The target was the Dps DNA-binding ferritin-like protein from an uncultured Caudovirales phage.

Target sequence: MDKDVADFVLVLLHSGTNAHLMHLAAEGPGSYAKHQALGEYYKEIIETTDQFAEAYQGKYGRIKGYGEDYHVATDAMQYMTAMKDFVGEARELLPQDSELQNIVDEIADLINTTLYKLTLS

Starting minibinder: QKEKSAAEKELERLVRIAANLSGKNEGDLLKRVREIAKDLEILEEFASRYSKEAAAIGFLLRKFVKEQ

Co-folded model of the target and the binder:
Amino acid sequence: MDKDVADFVLVLLHSGTNAHLMHLAAEGPGSYAKHQALGEYYKEIIETTDQFAEAYQGKYGRIKGYGEDYHVATDAMQYMTAMKDFVGEARELLPQDSELQNIVDEIADLINTTLYKLTLS
Amino acid sequence: QKEKSAAEKELERLVRIAANLSGKNEGDLLKRVREIAKDLEILEEFASRYSKEAAAIGFLLRKFVKEQ
């Protein structure tokens, strides 16, 4: 429960850093679309993740138990698809309060929009 | 030629997601987790340790345990 929320928030924050790095590394065919899509994602995911975490903490108290590890991702479609699947699985274990799940909806929408934009060239 | 159980398919799916998010090799992680999953108490302890090292692995393995 506390571990679940800490892990969820941490995975989302990692995705912001990973998207930022992939945004900077974008090259080759379709790279402008990739650059733009990931550029929008990393900014918006940081804000939405903070909104979720603060709303959670206001209701349930400070989140504890954040992990210490991080892994750099290099394949945008593979990674963002895994993020989509992760959020879908994870939301079932998060508090079901409608205001929290509404923020999860925004996060899911952002991921889906990013995945679509990544298909453009 | 064995059919995979629903639990085995679920474990494979969750491990794939976790591996892709944490940079682990899917096959290696699945092999390790399958052996541990024979004892759900041990798997839960493994997942707890992984929360410190790879949040997605810890989260998704805890989800699997709760579903059993």

All structures and binding effects described here were computed, and none has been confirmed by measurement.

The first variant was A55->G + F59->L, in binder helix 4. A55 had rested against target D7 and L10, and F59 against target D4, D7, F86, A90 and L93. On this prediction, the pair would weaken binding, so the starting design remained the current lead. L59 kept those partners and added target F8, but G55 only grazed the surface. Lost packing or glycine's flexibility may have contributed, though neither change was isolated.

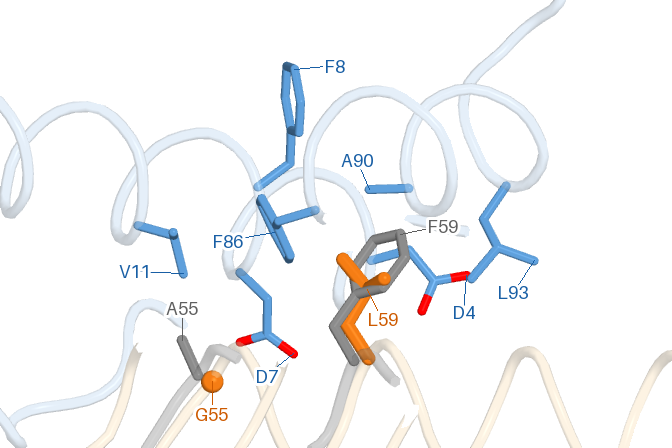
F59->L + A55->G near target D7, F8 and F86, with old side chains gray, new ones orange and target residues blue. In every panel, a dashed line is a polar contact in that particular model; the text follows the consensus of the predictions, so the two can differ.

In I42->A + S48->D, both in helix 3, I42 had no stable target contact, while S48 had hydrogen-bonded to target K3. Against the current lead, the predicted advantage went to the variant, which was carried forward. A42 stayed off the interface, and D48 formed a salt bridge with target K3, a plausible source of the gain.

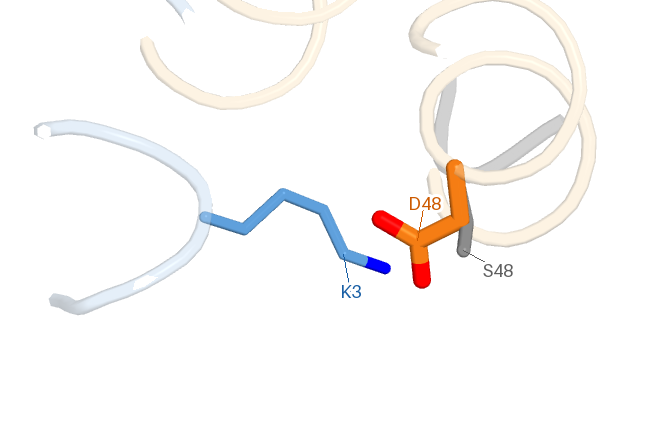
S48->D beside target K3.

Next came E53->D + F59->R + R62->Y. E53 had skimmed target D69, F59 had covered the patch around target F86, and R62 had formed salt bridges with target D4 and D7. In silico, affinity fell far below the current lead's. No reliable pose emerged, perhaps because a charge entered a largely nonpolar site while the neighboring salt bridges were removed.

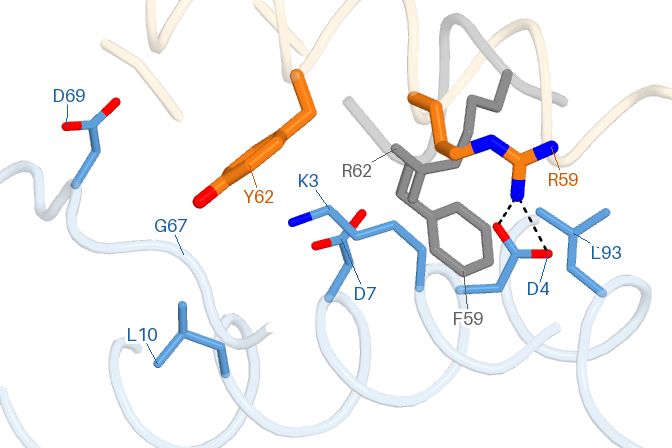
F59->R + R62->Y with target K3, D4, D7 and L93.

I17->R + E45->K + F59->M altered I17, which lay against target D85 and F86, the noncontacting E45, and F59 on the nonpolar patch. With these changes included, the binder was expected to underperform the current lead badly. Its placement was uncertain. Arginine may have suited the aromatic target F86 poorly, and flexible methionine may have packed less firmly.

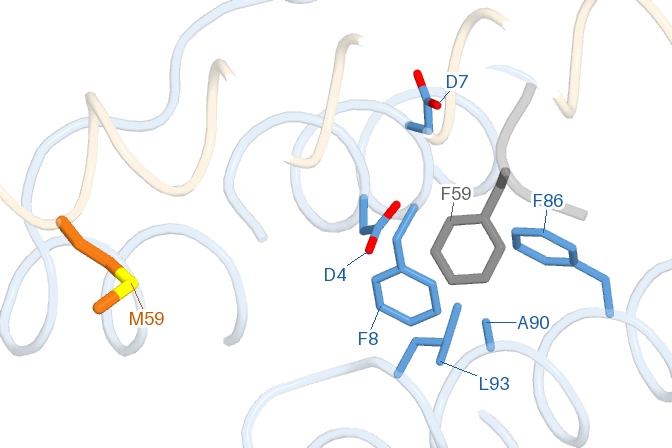
F59->M overlaid on the earlier pose, near target F8, F86 and L93.

I17->E + A55->L + R62->P replaced binder residues that met target D85 and F86, D7 and L10, and K3, D4 and D7, respectively. The modelled effect was a large reduction in binding relative to the current lead. No dependable pose resulted. Glutamate could have repelled target D85, and proline could have disrupted helix 4 besides removing its salt bridges at position 62.

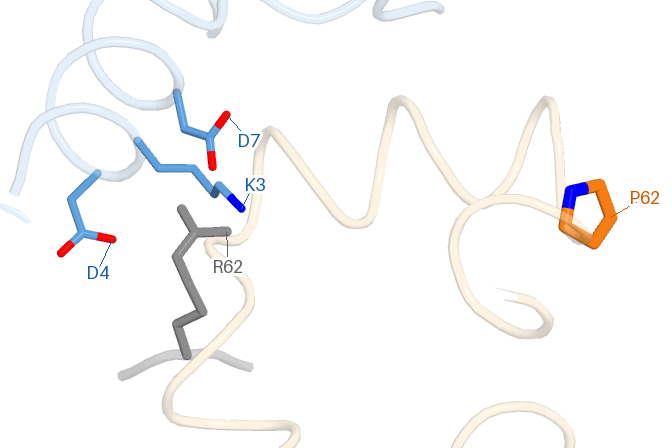
R62->P overlaid on the earlier pose, near target K3, D4 and D7.

In L14->S + N20->R + A54->I, L14 had leaned on target E89, N20 had hydrogen-bonded to target Q78, and loop residue A54 had no regular partner. The combination was predicted to bind far more weakly than the current lead. The interface was unresolved, leaving lost leucine packing as only one possible cause.

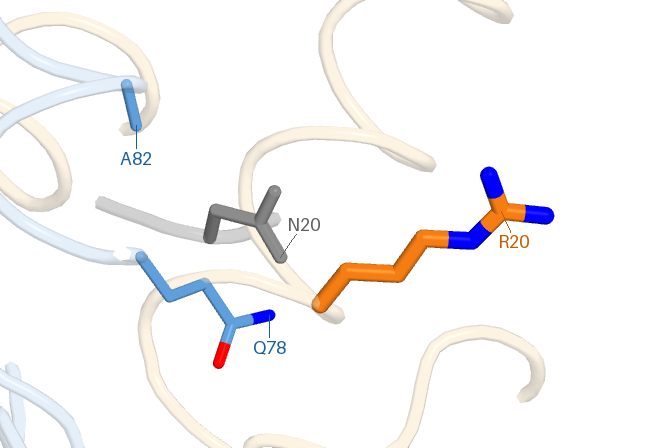
N20->R overlaid on the earlier pose, near target Q78 and A82.

N20->I + F59->L exchanged the hydrogen-bond partner of target Q78 and the ring beside target F86 for aliphatic side chains. The computed comparison favored the variant, which became the current lead. I20 packed against target Q78 and A82, L59 also reached target F8, and binder L60 gained contact with target E89. Broader nonpolar packing probably helped, but the credit could not be divided.

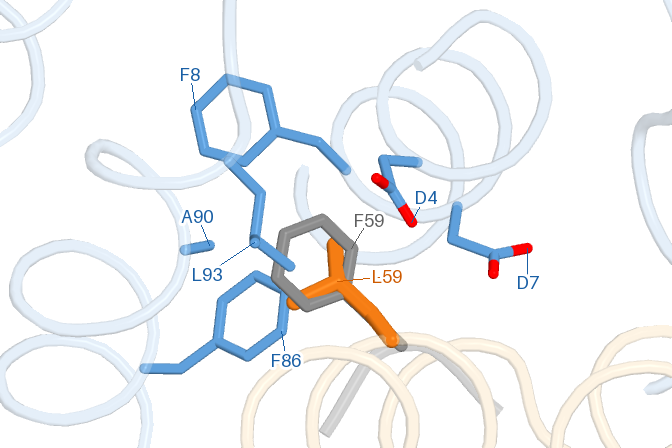
F59->L among target F8, F86, A90 and L93.

In A54->K + A55->S + L59->F, A54 had no steady partner, A55 had touched target D7 and L10, and L59 had filled the patch by target F8. Modelled affinity was on par with the current lead, which was retained. K54 formed a salt bridge with target D69 and S55 hydrogen-bonded to target D7, but contacts with target F8 and L10 disappeared. Polar gains may have offset packing losses.

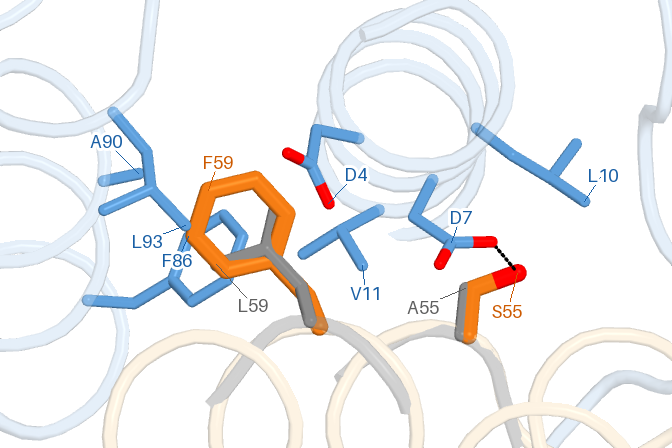
L59->F + A55->S near target D7, L10 and F86.

L14->H + I20->S + G58->N affected L14 against target E89, I20 against target Q78 and A82, and G58, just within reach of target D7. A binder carrying this set was predicted to trail the current lead by a wide margin. It could not be placed reliably, possibly because helix 1 had traded hydrophobic side chains for polar ones.

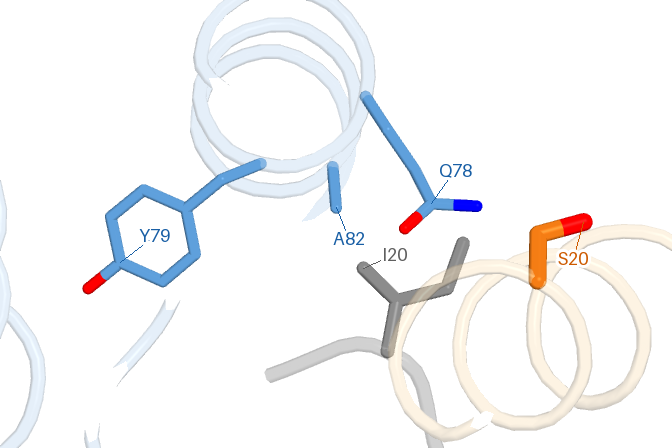
I20->S overlaid on the earlier pose, near target Q78, Y79 and A82.

In L21->M + G58->N, L21 had nestled among target Y79, A82, M83 and F86, while G58 had brushed target D7. The pair sharply reduced predicted binding relative to the current lead. M21 missed target F86, N58 added little contact, and binder S51 lost its hydrogen bond to target D7. These losses may have outweighed a new contact between binder A56 and target F86.

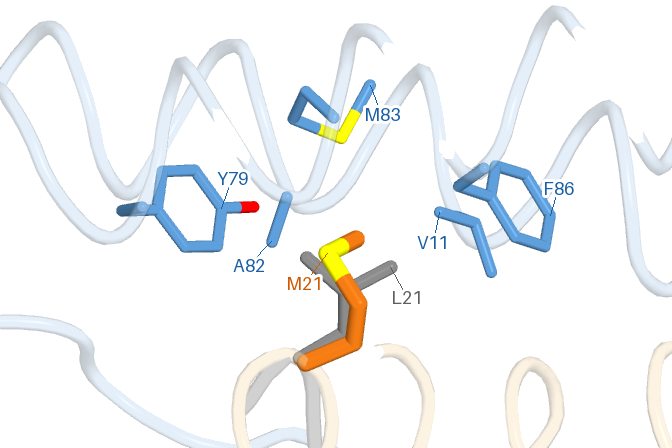
L21->M among target Y79, A82, M83 and F86.

I17->V + L60->F shortened the side chain against target D85 and F86 and enlarged the one against target F86 and E89. By this estimate, binding would be weaker than the current lead's. Both positions kept their partners and V17 added target A82, while binder K66 lost target L93. The contacts did not clearly explain the decline.

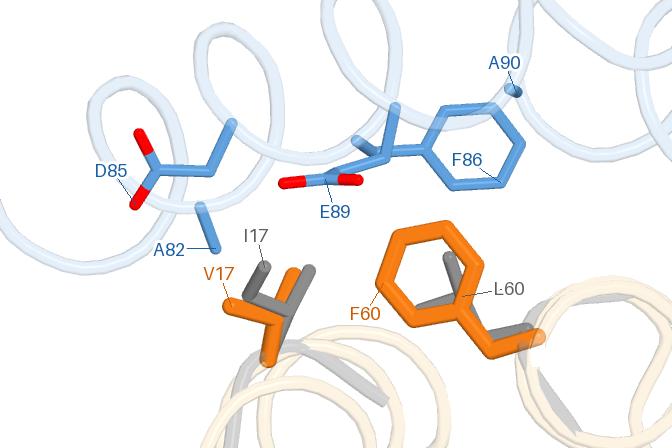
I17->V + L60->F near target D85, F86 and E89.

L21->Y + S51->Q enlarged both L21, seated by target Y79 and M83, and S51, which touched target K3 and hydrogen-bonded to target D7. The current lead held a large predicted advantage. The variant had no trustworthy pose, and tyrosine may have been too bulky for the leucine site.

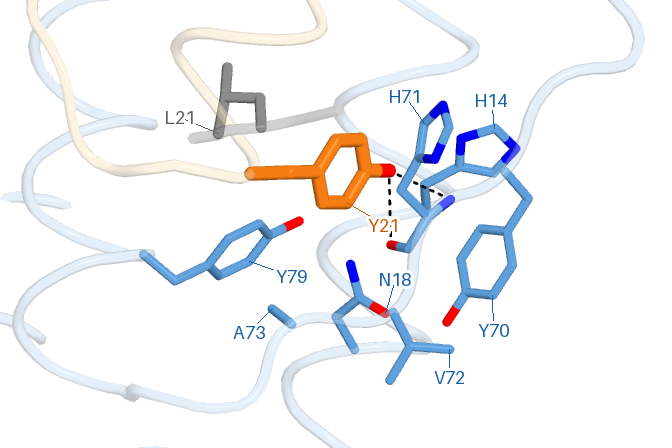
L21->Y with target H14, Y70, H71 and Y79.

In K52->Y + E53->K + K63->Y, K52 had shared a backbone hydrogen bond with target E68, E53 had grazed target D69, and K63 had formed salt bridges with target E89 and E92. Computed affinity declined steeply relative to the current lead. The pose shifted, K53 paired with target E89, and neither tyrosine held a steady contact. Removing K63's charge may have helped unseat helix 4.

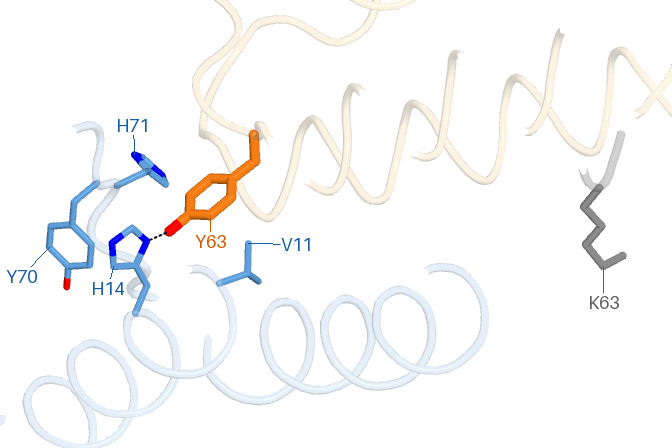
K63->Y near target V11, H14, Y70 and H71, with the old binder overlaid on the new pose.

K66->H + E67->D lay at the end of helix 4, where K66 had touched target L93 and E67 had sat near the like-charged target E89 and E92. With both included, the binder was expected to outbind the current lead, and it took over that role. Both positions kept their neighbors, and binder I17 gained target A82. The shorter acid may have eased repulsion, although the contacts did not establish this.

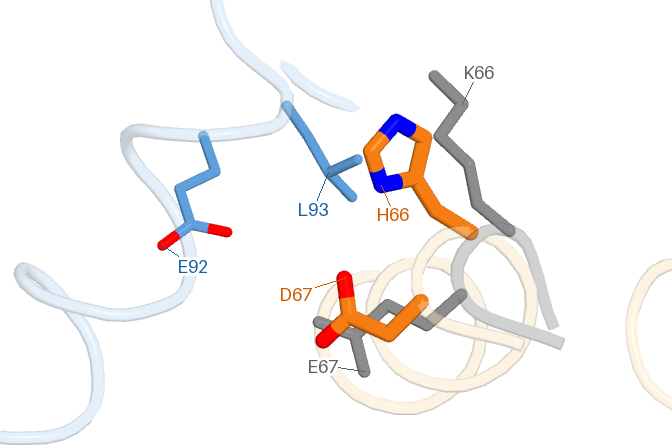
E67->D + K66->H beside target E92 and L93.

In Y50->Q + E53->T, Y50 had no persistent target contact and E53 only a glancing one with target D69. The changes greatly reduced modelled binding relative to the current lead and left the pose undefined. Direct contacts did not account for this; Y50 may have supported the binder's own fold.

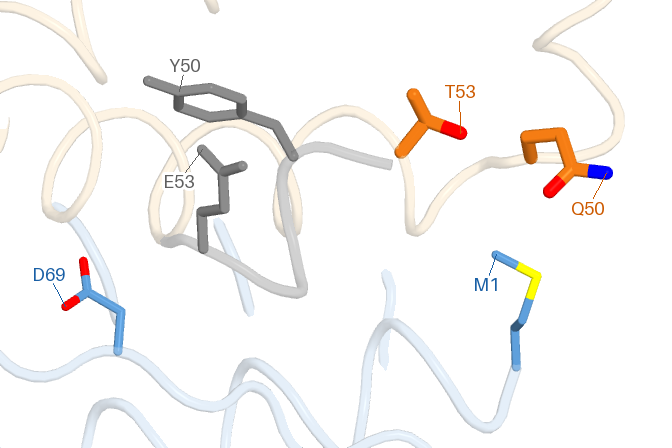
E53->T + Y50->Q overlaid on the earlier pose, near target M1 and D69.

L21->A + R62->V trimmed the leucine among target Y79, A82, M83 and F86 and removed the arginine paired with target D4 and D7. On this prediction, binding would be far weaker than the current lead's. No credible pose was found, consistent with losing both a hydrophobic and a charged anchor.

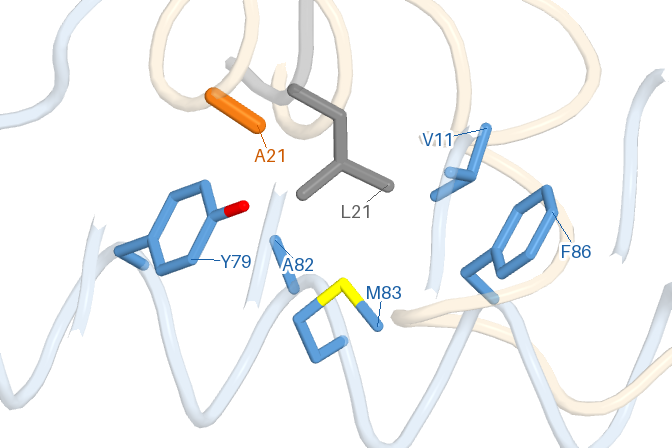
L21->A overlaid on the earlier pose, near target Y79, M83 and F86.

In E41->D + A54->S + A55->G, E41 had no stable target contact, A54 had skimmed target D69, and A55 had rested on target D7 and L10. The predicted advantage went to the variant, which replaced the current lead. D41 and S54 made no steady contacts, G55 only brushed target D7 and V11, and binder D48 lost its salt bridge to target K3, so contacts did not explain the gain. A55->G and F59->L had together weakened predicted binding of the starting design, suggesting that the surrounding changes mattered.

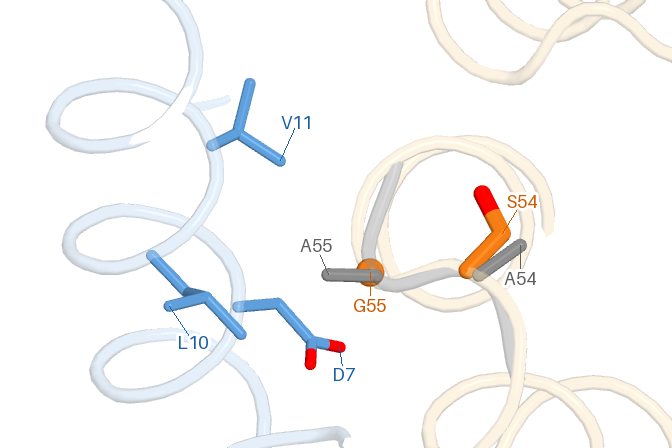
A55->G + A54->S near target D7, L10 and V11.

The best design overall carried N20->I + E41->D + I42->A + S48->D + A54->S + A55->G + F59->L + K66->H + E67->D. It had a confidently modelled interface and was predicted to bind far better than the starting design.

Final sequence: QKEKSAAEKELERLVRIAAILSGKNEGDLLKRVREIAKDLDALEEFADRYSKESGAIGLLLRKFVHDQ

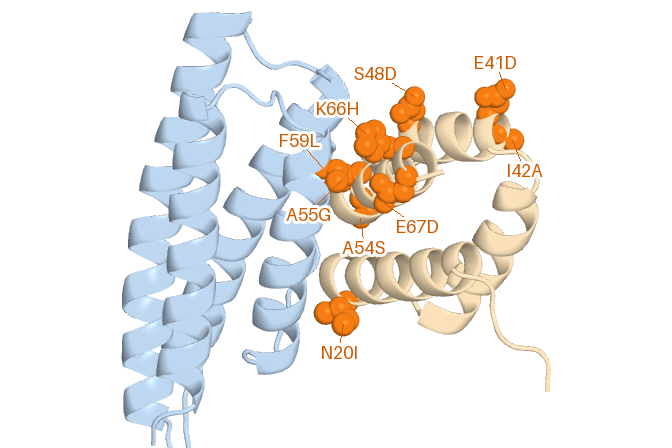
The final complex, with the target pale blue, the binder pale orange and side chains that differ from the start as orange spheres.

The predictions favored a binder with aliphatic side chains on and around target F86: isoleucine at binder positions 17 and 20, and leucine at 14, 21, 59 and 60, with phenylalanine also tolerated at 59. Around this core, they favored positive charges facing the target's acids, with binder R13 at target E89, R62 at target D4 and D7, and K63 at target E89 and E92. Hydrogen bonds from binder S51 to target D7 and from the K52 backbone to target E68 persisted, and position 55 stayed small in every lead. The predictions disfavored variants that replaced L14, L21, R62 or K63, or put a charge at 17 or 59. Every variant altering E53 also fared much worse, despite its marginal contact. Because all changes were made in combination, these preferences for individual positions remained inferences.